# Nanobody substitutions against a Clostridiaceae phage head closure protein

Target sequence: MGIRLDKIIKIQKHSVEQNENNFETEKWIDFKKFFASINNLYGREFWEAKSQHSEKTINFTIRYSKSLYDELKNKEGTKKYRIAWDNRTFDISFVDNIKYENKWINIKAIER

Starting nanobody (VHH): EVQLVESGGGLVQAGGSLRLSCVASGITISNHIMAWYRQPPGNERDWVATIRVDLAQYADSVKGRFTVSRDNAKNTLYLQMNSLEPEDTATYYCWDNRYRIWGQGTLVTVSS

Predicted structure:
């Protein structure tokens, strides 16, 4: 198995609240932690991302969870969630159930 | 000299409970990412749960019924299995991610 779960990442959920003056306040709330493998893009995938100005994309691979996959795959799921790791934050761009086997989720995310 | 030894398996009726132990020797496991896997008869080894000091994750099929924990004083990893079903019948293996070693396994048989 080429996947090494040697990092812990946090999934954060976007929250919008109104203050006393009806102004919307955005914040990111810690949602859940996952064991992850973290990899940079390389080869063809790197060059395709670079041509679209997204070469800072990071691959986060985690064990499959149906509830998490359904949340991330949801119509607005990639906008509602982000990844925090090593005091860095990453906007999720794509979520993949590898080979549709329900074993691994690959999350492509771009550092802010 | 580095060893993981599972114990606590046996025959149990559906709805019953068992607690598996995985005793480590030759290493201290307190900060390691550790996991439980199981291999049903005639099938591939499936992931059950992963733990590190501050995080535990579970396969969807065991979530809410199984609990992974650790006793650092005894250098032992546990798997508490409740509400057992015949589909939980398998040989259960302990895994240390840092050393990439398996225990020998302990057989759990759940009768209907």

The site on the head closure protein combines an N-terminal stretch, G2 to I8, with the strand residues K33, F34 and F35. Beside these lie R63 to K66, K103 and W104. It mixes hydrophobic side chains with several basic ones and the acidic D6.

All structures and binding changes here are computational predictions, not observations. Numbering is sequential along each chain rather than by an antibody scheme, and substitutions always refer to the binder. The starting nanobody, which has no reliable modelled pose, is the first lead.

## I51S

The I51S mutant's predicted engagement with the target fades. This CDR2 substitution trades a hydrophobic side chain for a small polar one. Neither version docks convincingly, so contacts cannot explain the decline, and I51 stays.

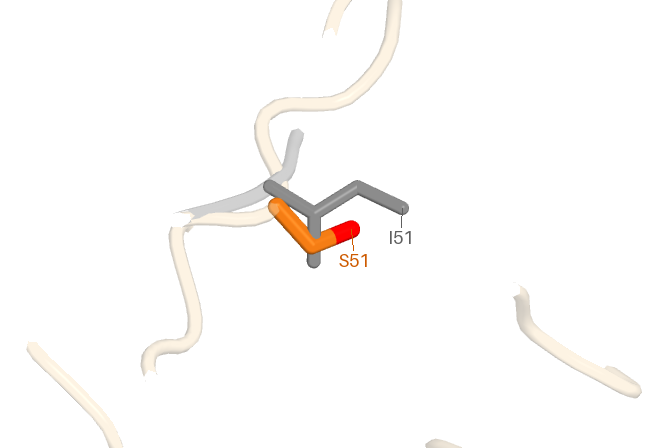
I51S, with the old binder laid onto the new pose and no target residue near enough to draw; close-ups show old side chains in gray, new ones in orange and target residues in blue. Only one of the repeated predictions is pictured each time, with dashes for its possible hydrogen bonds; the text counts only contacts that most of the models share.

## R52A and N97G

The predicted binding call for R52A with N97G is a gain. A credible pose now appears, in which CDR2's A52 rests against target F35 and CDR3's G97 grazes target D6. Removing a long, positive arginine may let CDR2 approach an aromatic patch flanked by lysines, though the contributions of the two substitutions cannot be separated. Both carry forward into the new lead.

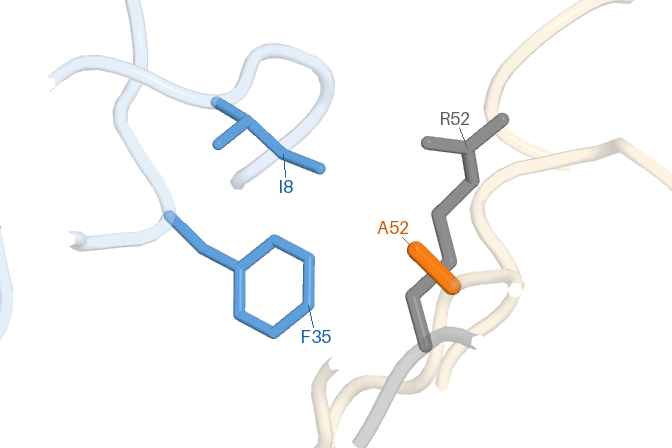
R52A beside target I8 and F35.

## T50M

For T50M, computed affinity falls far below that of the current lead. T50 in CDR2 sits against target F35, whereas the methionine mutant has no dependable pose. Methionine can pair well with aromatic rings, but here it probably needs more room than is available. T50 stays.

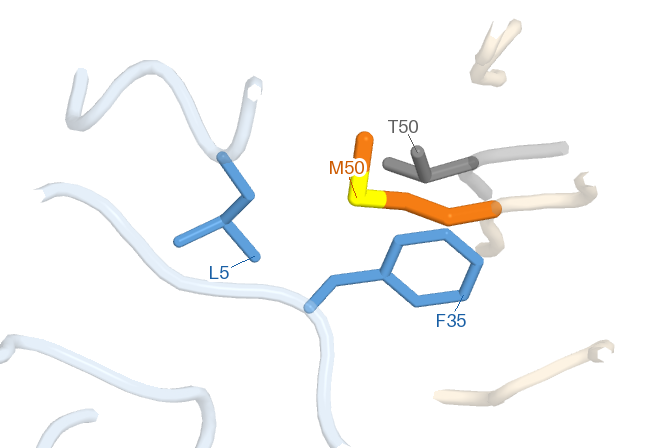
T50M with target L5 and F35.

## I33V

Engagement is predicted to weaken with I33V. In CDR1, I33 lies against target D6, K7, I8 and F35, bridging the N-terminal stretch and the aromatic strand. Valine is one carbon shorter, and the pose becomes uncertain. This lead may depend on the extra reach of isoleucine, which is retained.

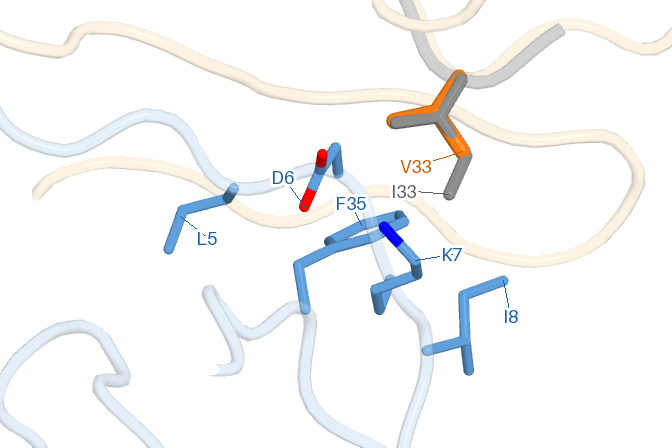
I33V among target L5, D6, K7, I8 and F35.

## L55S and W95R

The modelled call for L55S with W95R is a large loss. CDR2's L55 covers target K33 and F35, while CDR3's W95 lies along target R4, L5 and D6. The mutant gives up both hydrophobic side chains and no longer docks reliably. Arginine also brings positive charge toward target R4, but either substitution could be responsible, and neither is kept.

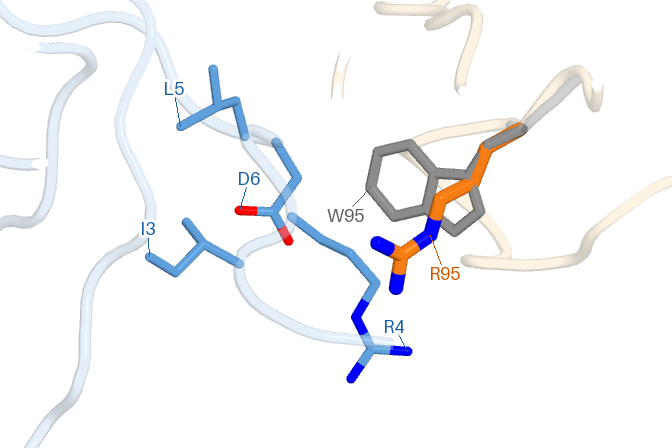
W95R with target I3, R4, L5 and D6, the mutant laid onto the earlier design's pose.

## R100N

With R100N, predicted affinity shows no real departure from the current lead. R100 in CDR3 forms a salt bridge with target D6 but also sits near the like-charged K7. Asparagine has neither interaction and rests against target R4 instead. Elsewhere, binder Q57 picks up target F34, and binder Y37 loses its packing with R4. These gains and losses may roughly cancel. The lead keeps R100.

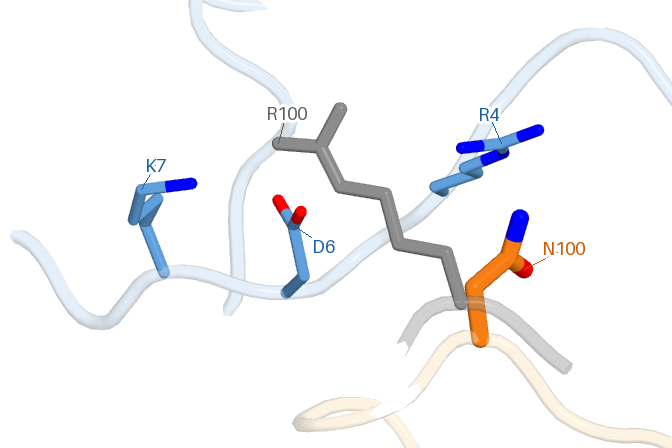
R100N near target R4, D6 and K7.

## I51E and D54S

The engagement of the I51E and D54S mutant is expected to hold steady. Position 51 only brushes target F35, whether as isoleucine or glutamate. Nearby in CDR2, D54 forms a salt bridge with target K33, which serine reduces to a marginal contact. Again, binder Q57 gains F34 while binder Y37 loses R4. The salt bridge seems dispensable, perhaps because exposed ion pairs compete with water. The lead is unchanged.

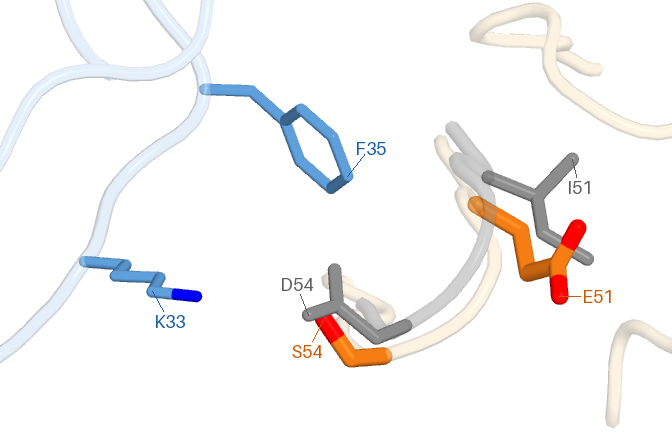
D54S and I51E with target K33 and F35.

## T50G and D54E

The computed call for T50G with D54E is a gain. Glycine leaves position 50 only just in contact with target F35. The longer E54 gives up aspartate's salt bridge to target K33 and lies against I8. Meanwhile, binder L55 adds target I8 and F34 to its existing contacts.

One plausible reading is that CDR2 settles more closely onto the hydrophobic patch, although neither substitution is tested alone. The pair becomes part of the current lead.

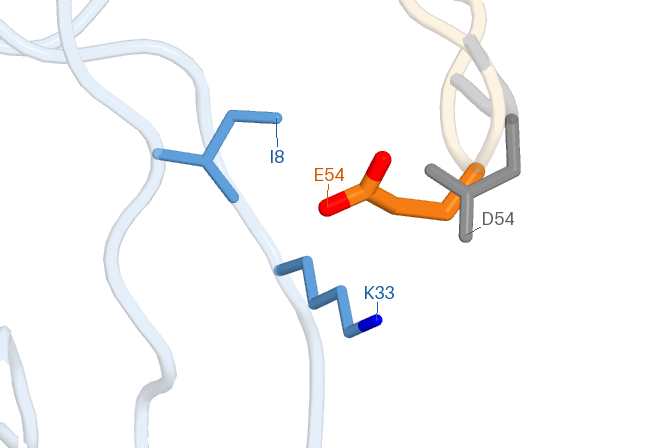
D54E with target I8 and K33.

## I33V and I51E

Predicted affinity for I33V with I51E stays about level with the current lead. V33 keeps isoleucine's contacts with target I8 and F35 and exchanges K7 for D6. Position 51 remains at the fringe of F35. Valine's earlier penalty does not show here, possibly because the revised CDR2 steadies the pose or because E51 compensates. Neither substitution is adopted.

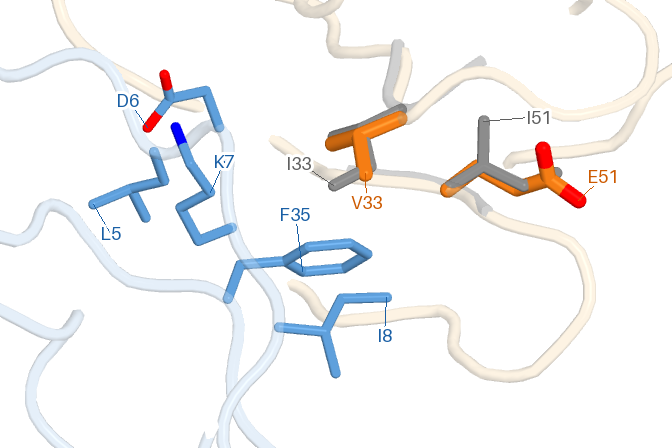
I33V and I51E with target L5, D6, K7, I8 and F35.

## I51V and L55I

Modelled engagement drops sharply with I51V and L55I. Position 51 still only skims target F35. At position 55, leucine reaches target I8, K33, F34 and F35, but isoleucine keeps only K33 and F35. Isoleucine has the same volume and branches closer to the backbone, so shape is the likelier cause, though V51 may contribute. Both are dropped.

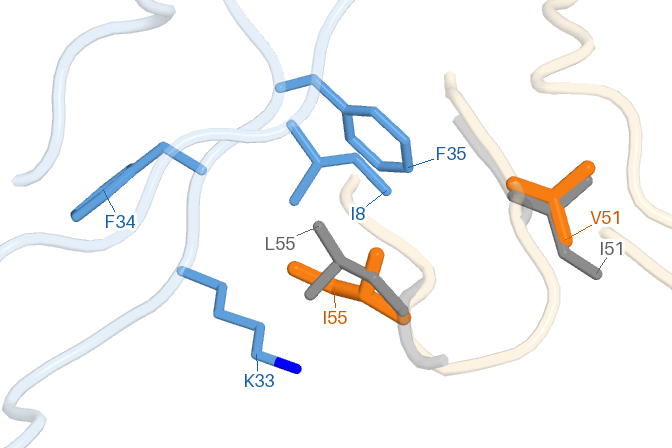
L55I and I51V with target I8, K33, F34 and F35.

## A56G

The predicted call for A56G is a heavy loss. A56 in CDR2 makes only slight contact with target F35, yet the glycine mutant has no trustworthy pose. So small a contact hardly explains the result. Added backbone flexibility may unsettle the neighboring L55. Alanine stays.

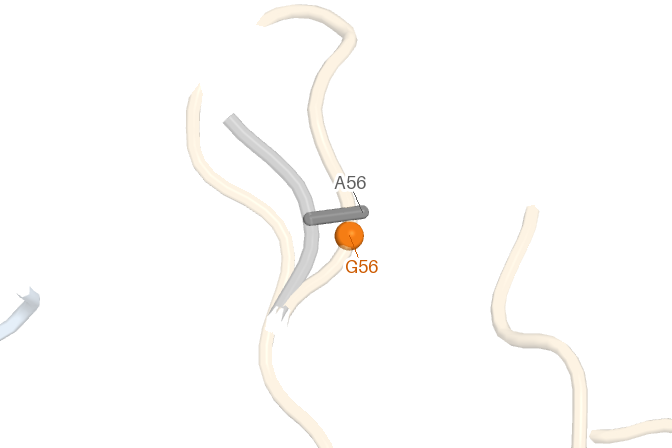
A56G, with the mutant laid onto the earlier design's pose and no target residue close enough to draw.

## E54Y and L55Y

For E54Y with L55Y, expected affinity declines steeply from the current lead. E54 rests on target I8, and L55 fits among I8 and the K33 to F35 strand. With tyrosines in their place, the pose is unresolved. Two adjacent rings may be too bulky for this patch, although the fault cannot be assigned to either one. The lead stands.

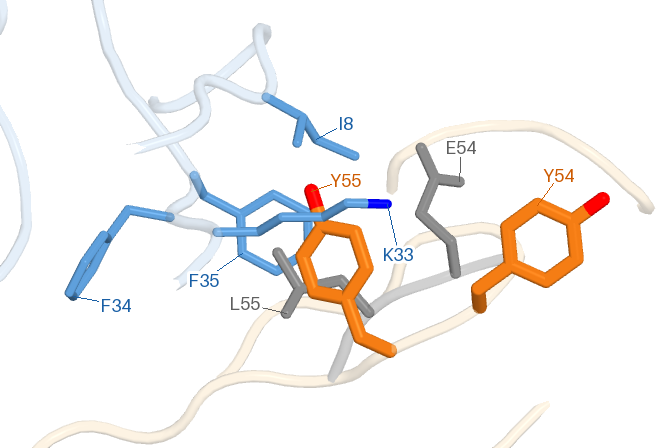
L55Y and E54Y with target I8, K33, F34 and F35, the mutant laid onto the earlier design's pose.

## G50L and I51S

Predicted engagement fades badly with G50L and I51S. G50 and I51 each have only a glancing contact with target F35, and the mutant fails to dock with confidence. Crowding by leucine would agree with the T50M result, but I51S also scores as a predicted loss on its own, so both may contribute. Neither carries forward.

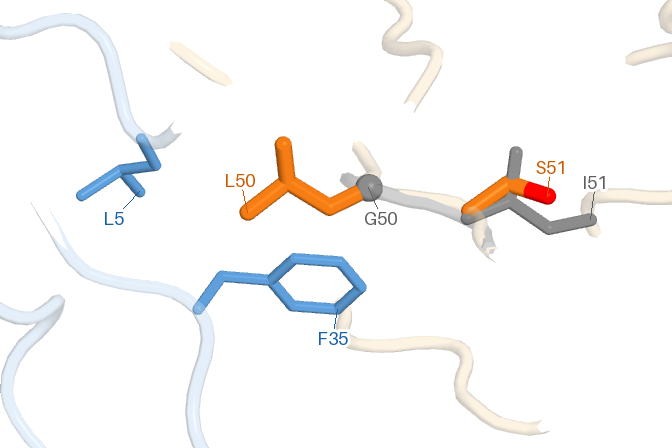
G50L and I51S with target L5 and F35.

## L55V

The modelled call for L55V is a large loss. Replacing the leucine that spans target I8, K33, F34 and F35 leaves no reliable pose. This substitution isolates position 55, and shows that hydrophobic character alone is not enough in the model. Valine is shorter and, like isoleucine, branches early, so it probably cannot reach across the patch. L55 stays.

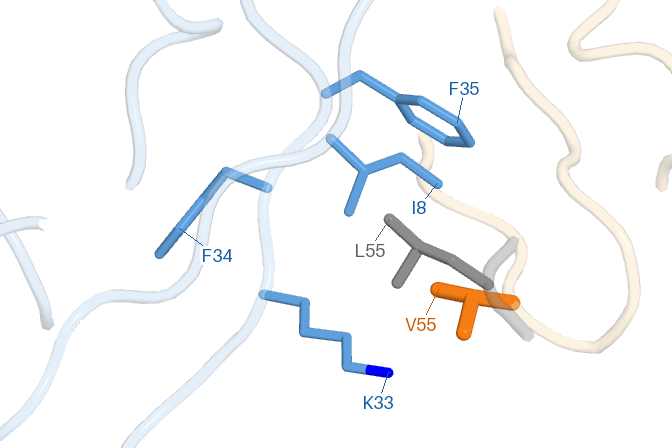
L55V with target I8, K33, F34 and F35, the mutant laid onto the earlier design's pose.

## I33K

With I33K, computed affinity falls well short of the current lead. I33 nestles against target K7, I8 and F35, while the lysine mutant has no convincing pose. A positive charge beside K7, in a largely nonpolar setting, is probably costly to accommodate. I33 is retained.

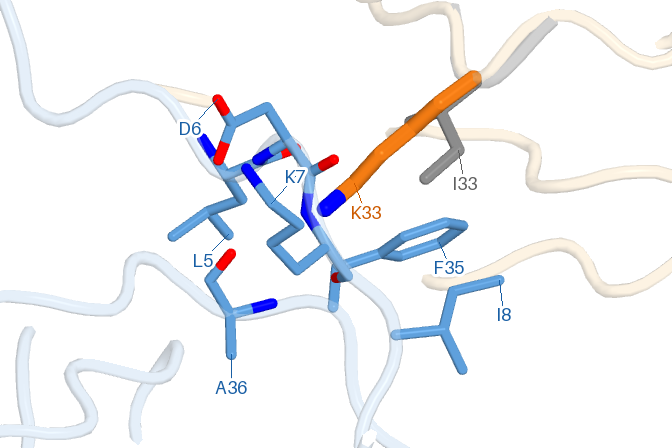
I33K with target L5, D6, K7, I8, F35 and A36, the mutant laid onto the earlier design's pose.

## A56I

Engagement is predicted to strengthen with A56I. Isoleucine, like alanine, makes only marginal contact with target F35, so direct contacts do not account for the gain. A branched side chain may restrain the backbone next to L55, which would also fit the opposite result with glycine. A56I joins the lead.

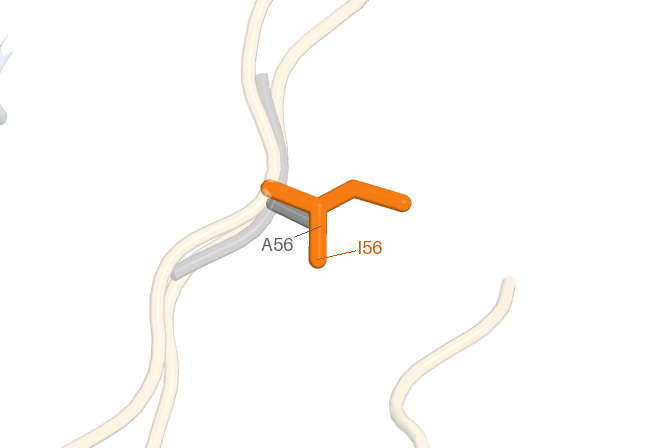
A56I, with no target residue close enough to draw.

## The resulting design and what the target favors

The best design overall carries T50G, R52A, D54E, A56I and N97G. It is predicted to bind far better than the starting nanobody, with a moderately confident interface.

Final sequence: EVQLVESGGGLVQAGGSLRLSCVASGITISNHIMAWYRQPPGNERDWVAGIAVELIQYADSVKGRFTVSRDNAKNTLYLQMNSLEPEDTATYYCWDGRYRIWGQGTLVTVSS

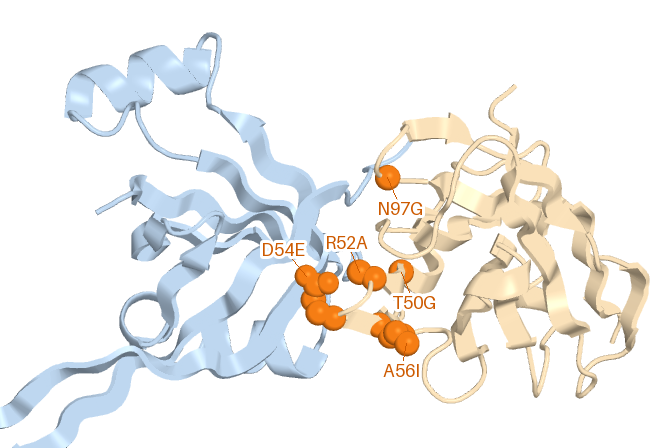
The whole final complex, with the target in pale blue, the binder in pale orange and side chains that differ from the start as orange spheres.

In the model, binder W95 lies along target R4 to D6, and R100 pairs with D6, though asparagine serves about as well there. The framework also contributes. Binder Y37 hydrogen-bonds to the backbone of target I3 and L5, and binder D46 forms salt bridges with R63 and K103. Binder W47 sits against L5, R63 and W104, and binder W102 against R4. These framework positions and Q57, which hydrogen-bonds to the backbone of target F35, are untested by substitution.

Above all, the predictions favor well-shaped hydrophobic coverage of target I8, F34 and F35. On the binder, that means leucine at 55 and an aliphatic residue at 33, where isoleucine is the safer choice. They also favor small residues at 50, 52 and 97 and glutamate at 54, each gained as part of a pair, along with isoleucine at 56. A salt bridge to target K33 appears optional. They disfavor long side chains at 50, lysine at 33, glycine at 56 and serine at 51, and every mutant that replaces L55 carries a large predicted loss.